The target was a rhodanese domain-containing protein from Bacteroidota.

Target sequence: MISGISEAKLKDWEQAQKPFQLIDVREADERVAHNIGGDWIPLGEIIRRREEISREIPVVFYCRKGIRSQIAIQRLLGTGQFNSDLLFNLTGGIGEG

Starting minibinder: MNEIEELLKIMDKYVLEFEEQIDEFEERFKGESENALREIEQIKKDFIELVFEFERRLQELAA

In silico complex, binder last:
């Protein structure tokens, strides 16, 4: 149901200059310590701030282990306002850095 | 609908606590068994599906 994407595939997208939005759903202390960029929208704010999330290009969500980012996608899909073909979970997250 | 928002906040706290417990189990079983680490990965997947189903059912009830 929810698509996954690897870090290697994400790098391929960057190298090909494919348009996509990257979203970090982790907490503030995690964001400050280490991140791979993108917009920062913590999991608890994802629904309230959904207008900041593209509906027209791929969107990749990441967190530390791949758990919170998958939950974020599930919540967005529950609004009925997003196309599941465009939302991607960064599989396994980015770790602790 | 404030009730749903509060429940989601509670779920978010449990998600973070679940991640901390998983970290402890992964460290505890590091170097002991590859099967244990694979089982921990399946537990993560099961947890995510449980969260999805609970939230889906709550949203349907509130609708």
């Amino acid at each position: 149901m929810i698509s996954g994407i690897s870090e290697a595939k994400l790098k391929d997208w960057e190298q090909a200059q494919k348009p996509f939005q990257l979203i970090d759903v982790r907490e503030a202390d995690e964001r400050v310590a280490h991140n791979i960029g993108g917009d920062w929208i913590p999991l608890g704010e994802i629904i309230r701030r959904r207008e900041e999330i593209s509906r027209e290009i791929p969107v990749v969500f990441y967190c530390r282990k791949g758990i919170r980012s998958q939950i974020a996608i599930q919540r967005l899909l529950g609004t009925g306002q997003f196309n599941s073909d465009l939302l991607f979970n960064l599989t396994g997250g980015i770790g602790e850095g | 609908m404030n009730e749903i928002e509060e429940l989601l906040k509670i779920m978010d706290k449990y998600v973070l606590e679940f991640e901390e417990q998983i970290d402890e189990f992964e460290e505890r079983f590091k170097g002991e068994s590859e099967n244990a680490l694979r089982e921990i990965e399946q537990i993560k997947k099961d947890f995510i599906e449980l969260v999805f189903e609970f939230e889906r059912r709550l949203q349907e009830l509130a609708a």

Every structure and binding outcome here came from computational prediction, not measurement.

## Mutant 1

Phe52Gly removed a ring on the binder's second helix that rested against the target's Gln74. As I read the prediction, this was a gain for binding. Gly52 only grazed Gln74, so the contacts did not explain the improvement. This mutant became the parent sequence, the best design so far and the basis for further swaps.

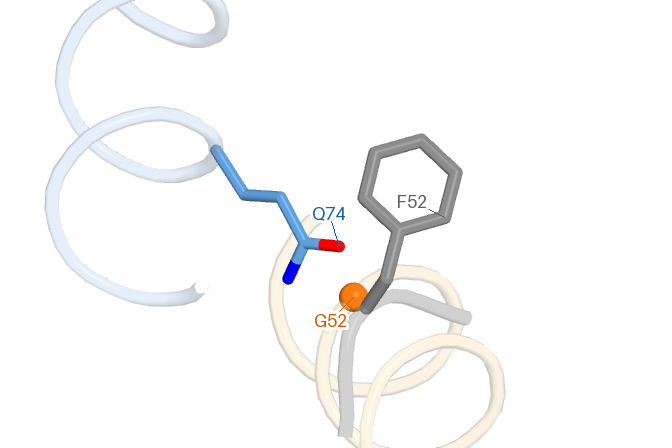
Phe52Gly beside the target's Gln74, with the old side chain gray, the new one orange and target residues blue. Each close-up shows one of several predicted models, with close polar atoms joined by dashes; the text counts only contacts that most of the models share.

## Mutant 2

In Met11Glu/Ile48Gln, the methionine had brushed the target's Arg75, and the isoleucine had leaned on its Ile67 and Gln70. The mutant was predicted to come out far behind the parent sequence, which stayed. Glu11 gained a salt bridge to Arg75, and Gln48 hydrogen-bonded to the target's Gln70 and Gly66 backbone. However, the binder's Val15 lost the target's Ile71, suggesting that the new polar bonds came with a poorer overall fit.

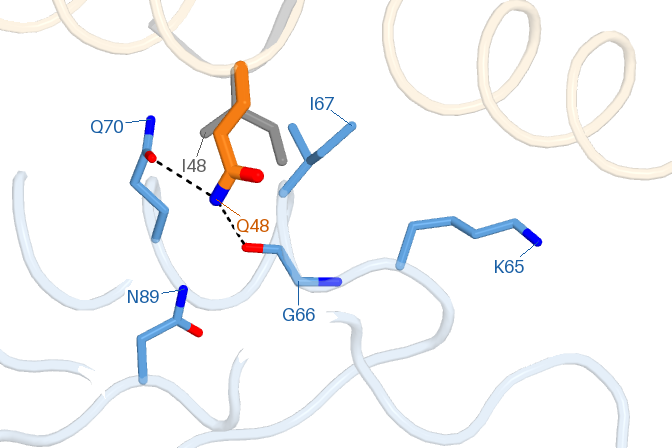
Ile48Gln near the target's Gly66, Ile67 and Gln70, with the old binder laid onto the new pose.

## Mutant 3

Glu19Gln neutralized a first-helix residue that formed salt bridges with the target's Arg64 and Arg68. This binder underperformed the parent sequence in predicted binding and was dropped. Gln19 barely reached either arginine. Since glutamine is about the size of glutamate, the missing charge was the likely cause.

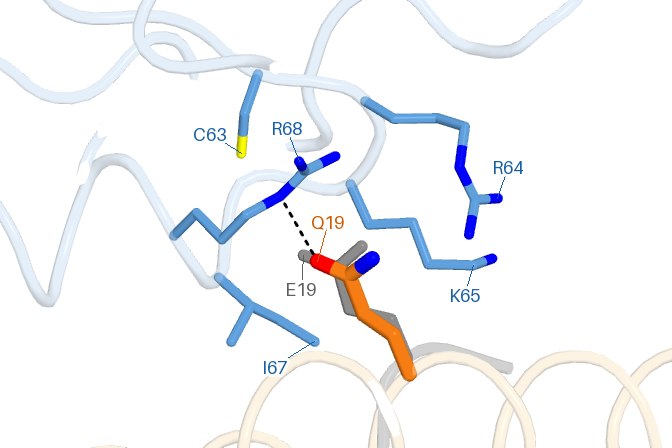
Glu19Gln with the target's Arg64, Ile67 and Arg68.

## Mutant 4

Leu8Phe/Ile48Tyr put rings where leucine had met the target's Arg75 and isoleucine its Ile67 and Gln70. With these swaps, the binder was expected to grip far more loosely than the parent sequence, which was kept. No reliable placement emerged. Either ring may have been too bulky.

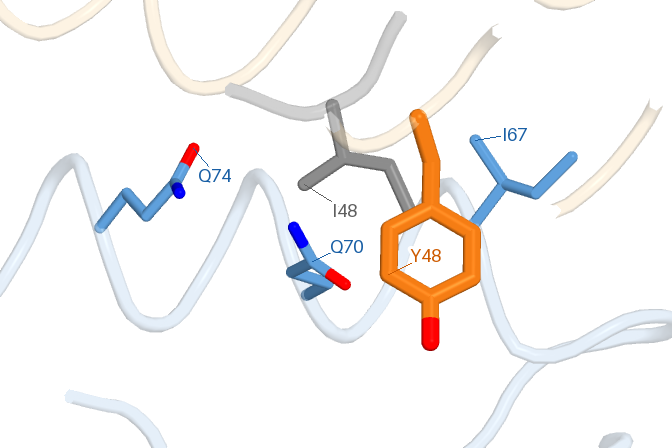
Ile48Tyr with the target's Ile67, Gln70 and Gln74.

## Mutant 5

Asp12Glu/Lys44Asp changed an aspartate that touched the target's Leu43 and paired with its Arg75, and a lysine that lay against its Ile67, near the like-charged Lys65. I read the prediction as a large loss for binding, so the parent sequence stood. The binding geometry became uncertain. Perhaps glutamate overreached, or the short, charged Asp44 could not cover Ile67.

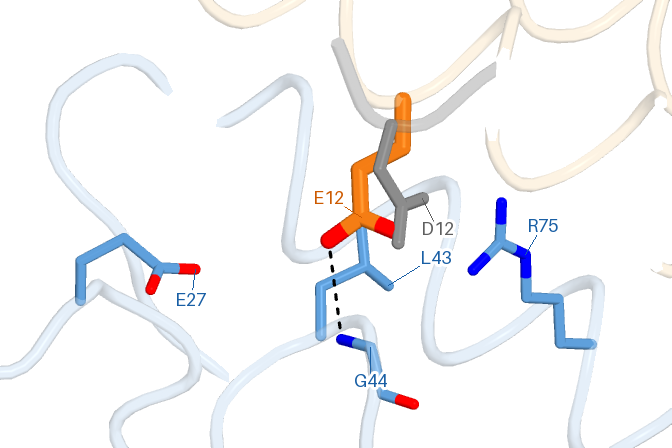
Asp12Glu with the target's Leu43, Gly44 and Arg75.

## Mutant 6

Lys44Met/Ala62Leu replaced that same lysine, along with an alanine that had no lasting target contact. The mutant was predicted to finish ahead and became the parent sequence. Met44 still covered the target's Ile67, without a positive charge beside Lys65, while Leu62 made no lasting contact. Relief of repulsion was a plausible reason, though neither swap was tried alone.

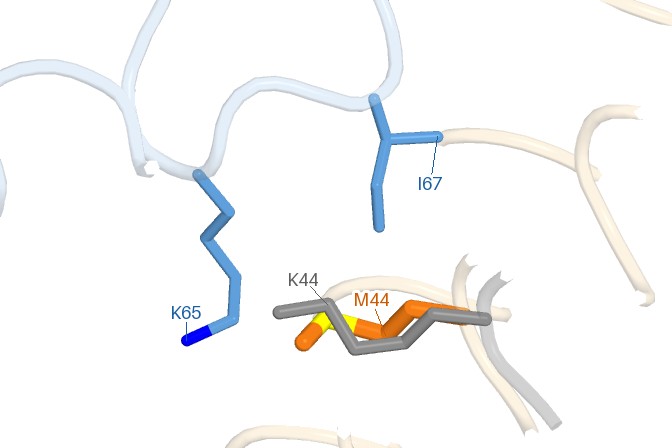
Lys44Met beside the target's Lys65 and Ile67.

## Mutant 7

Ile48Val shortened the side chain lying against the target's Ile67 and Gln70. This binder roughly matched the parent sequence in modelled binding and was not adopted. Valine kept both contacts, so the extra carbon seemed dispensable.

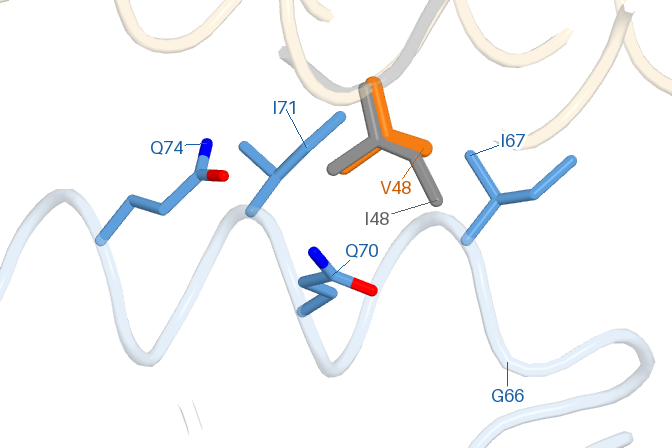
Ile48Val with the target's Ile67, Gln70 and Gln74.

## Mutant 8

Val15Thr/Glu26Gln/Phe47Tyr altered a valine against the target's Ile71, a glutamate paired with its Lys65, and a ring on its Ile67. The binder was expected to hold on more loosely, and the parent sequence remained. Thr15 only skimmed the target, Gln26 traded the salt bridge for a hydrogen bond, and Tyr47 stayed on Ile67. The lost charge pair may have mattered, but the swaps were not separated here.

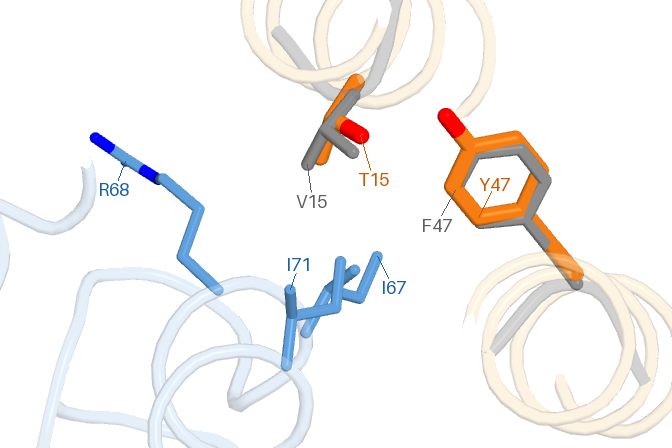
Val15Thr/Phe47Tyr with the target's Ile67, Arg68 and Ile71.

## Mutant 9

Gly52Asn added a side chain where glycine had hardly touched the target's Gln74. To my eye, the prediction was a non-event for binding, and glycine stayed. Asn52 restored contact with Gln74, which apparently contributed little.

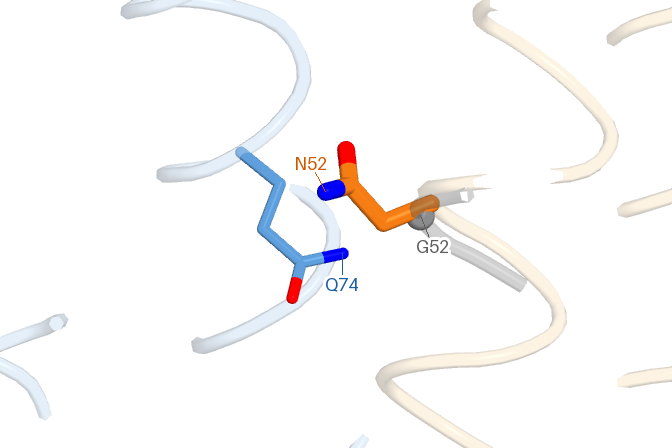
Gly52Asn beside the target's Gln74.

## Mutant 10

Met11Phe/Ile48Thr replaced the methionine grazing the target's Arg75 and the isoleucine against its Ile67 and Gln70. The mutant was predicted to land far behind the parent sequence and was discarded. Phe11 reached the target's Ile71, while Thr48 made a backbone hydrogen bond with Gln70 but lost the nonpolar packing. The binder's Glu19 also lost its salt bridge to the target's Arg64. Either swap could have shifted the binder.

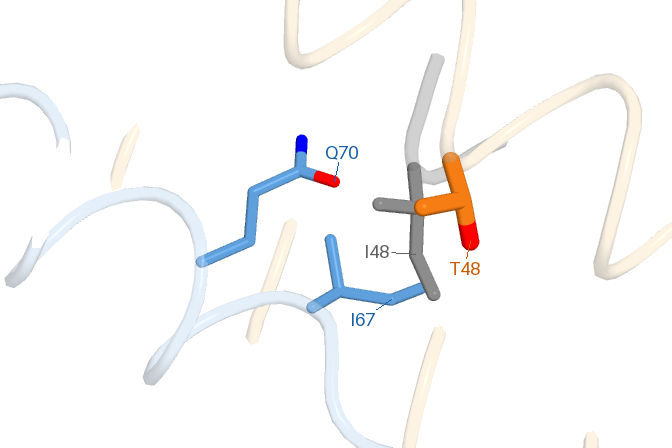
Ile48Thr near the target's Ile67 and Gln70, with the old binder laid onto the new pose.

## Mutant 11

Phe18Trp/Glu20Met enlarged a ring on the target's Ile67 and replaced a glutamate with no stable target contact. In modelled binding, this binder fell far short of the parent sequence, which was retained. Trp18 still met Ile67 and Met20 stayed clear of the target, leaving the drop unexplained by the contacts.

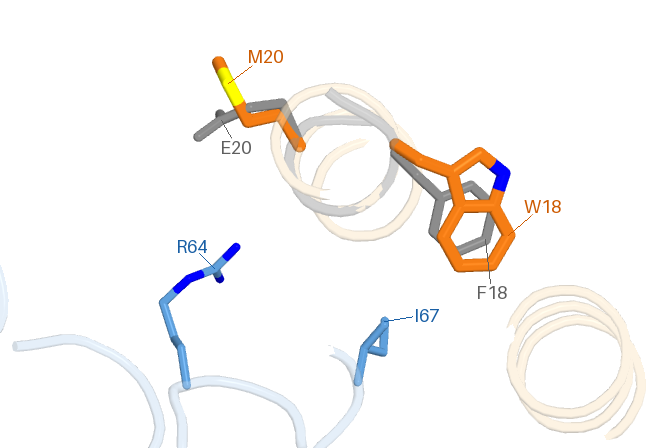
Phe18Trp/Glu20Met with the target's Arg64 and Ile67.

## Mutant 12

Leu8Trp/Leu16Ala/Phe18Leu resized side chains that touched the target's Arg75, Arg68 and Ile67, respectively. The predicted grip was far looser, so the parent sequence stayed. The binder had no dependable position on the target. Added bulk at 8, lost coverage at 16 and 18, or both could have been responsible.

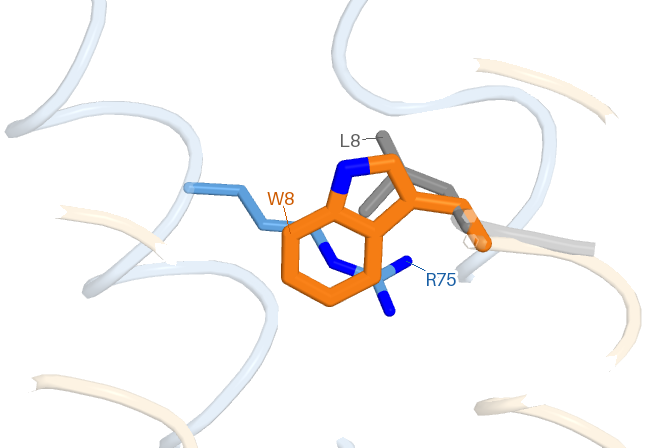
Leu8Trp near the target's Arg75, with the mutant laid onto the earlier design's pose.

## Mutant 13

Val15Thr/Ile48Val revisited the valine on the target's Ile71 and the isoleucine on its Ile67 and Gln70. I saw essentially no change in predicted binding, and the parent sequence was kept. Both new residues preserved those contacts, and Val48 added a backbone hydrogen bond with the target's Gln74. Threonine's valine-like shape probably sufficed, which pointed toward the other swaps in mutant 8.

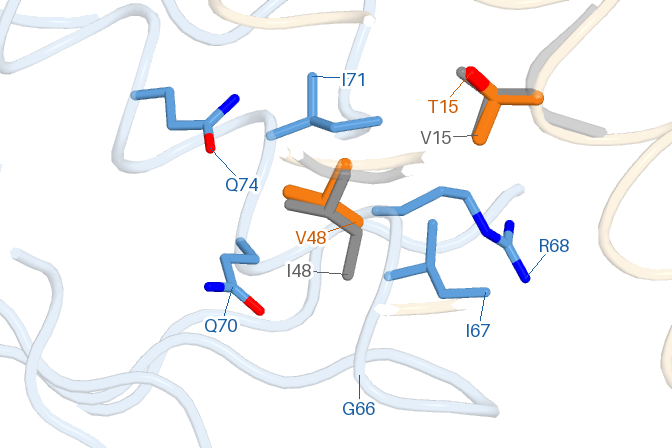
Val15Thr/Ile48Val with the target's Ile67, Gln70, Ile71 and Gln74.

## Mutant 14

Leu37Lys/Lys45Gln/Ile48Val changed two second-helix residues without lasting target contacts, plus the isoleucine on the target's Ile67 and Gln70. The mutant was predicted to come out ahead and became the parent sequence. Gln45 formed a hydrogen bond to Gln70, Val48 kept its packing, and Lys37 stayed out of the interface. Because Ile48Val alone had changed little, the new bond was a plausible contributor, though an effect of Lys37 could not be excluded.

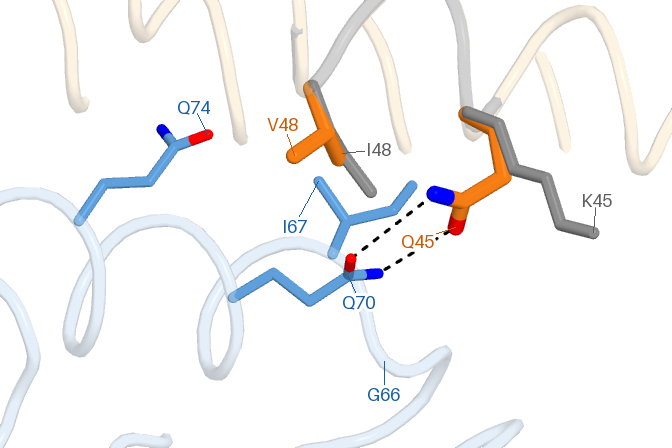
Lys45Gln/Ile48Val with the target's Ile67, Gln70 and Gln74.

## Mutant 15

Leu8Gly/Glu19Ala/Phe47Leu trimmed the leucine on the target's Arg75, the glutamate bridging its Arg64 and Arg68, and the ring on its Ile67. This binder greatly underperformed the parent sequence in predicted binding and was set aside. Its placement was unresolved. Losing the charge at 19 had been costly before, and reduced packing probably added to the damage.

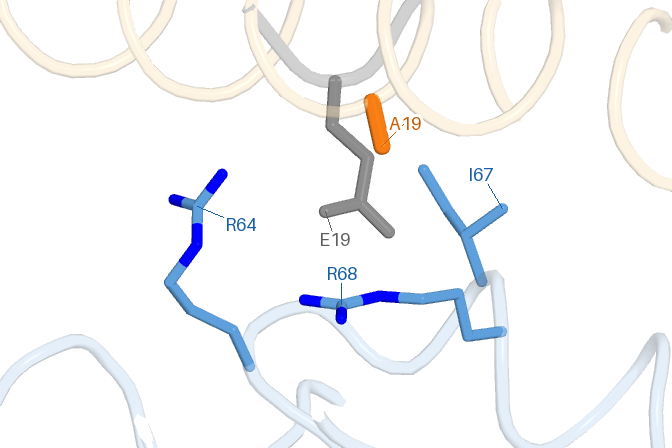
Glu19Ala near the target's Arg64, Ile67 and Arg68, with the mutant laid onto the earlier design's pose.

## Mutant 16

Val15Thr, on its own, put a hydroxyl on the side chain facing the target's Ile71. The binder was expected to grip about as tightly as the parent sequence, which stayed. Thr15 kept that contact, again suggesting that a small branched shape was enough.

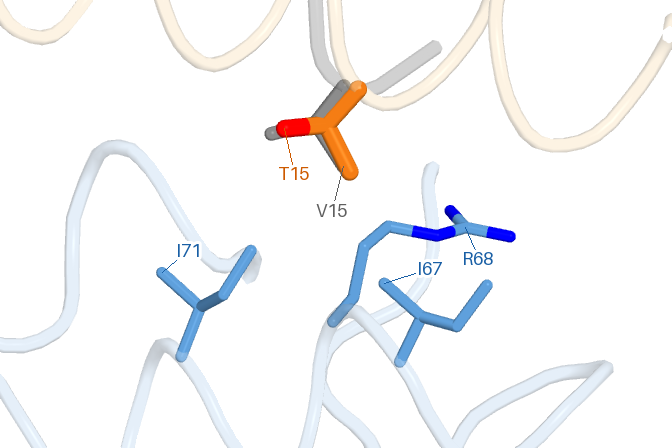
Val15Thr with the target's Ile67, Arg68 and Ile71.

## What the predictions favored

The best design was mutant 14, carrying Phe52Gly/Lys44Met/Ala62Leu/Leu37Lys/Lys45Gln/Ile48Val. It was predicted to bind far better than the starting minibinder, with a confidently modelled interface.

Final sequence: MNEIEELLKIMDKYVLEFEEQIDEFEERFKGESENAKREIEQIMQDFVELVGEFERRLQELLA

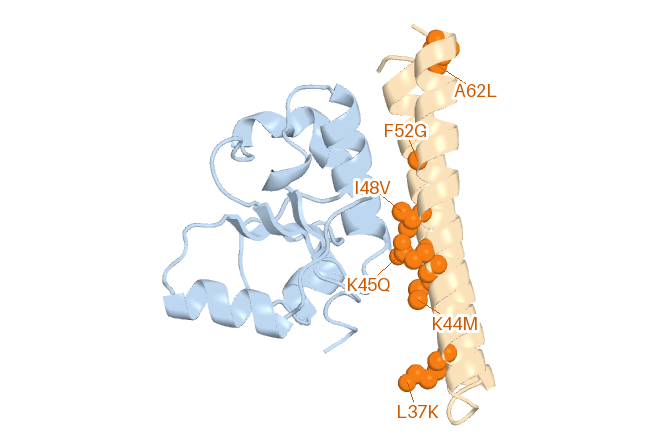
The final complex, with the target pale blue, the binder pale orange and side chains that differ from the start as orange spheres.

The predictions favored acidic binder residues facing the target's positive charges: Asp12 and Glu55 at Arg75, Glu19 at Arg64 and Arg68, Asp23 at Arg64 and Lys65, and Glu26 at Lys65. Only Glu19 was tested alone, and it appeared to need its charge.

They also favored nonpolar cover, with the binder's Phe18, Met44, Phe47 and Val48 on the target's Ile67, Val15 and Val51 on its Ile71, and Leu8, Leu16 and Ile22 along its basic side chains. Binder position 48 accepted isoleucine or valine, 15 tolerated threonine, and 52 did better with glycine or asparagine than with phenylalanine. Glutamine at 45 offered a hydrogen bond to the target's Gln70.

The choices to avoid were a neutral residue at binder position 19 and, less certainly because they came with other swaps, charge at 44, polar or aromatic residues at 48, and replacements for Leu8, Met11 or Phe18.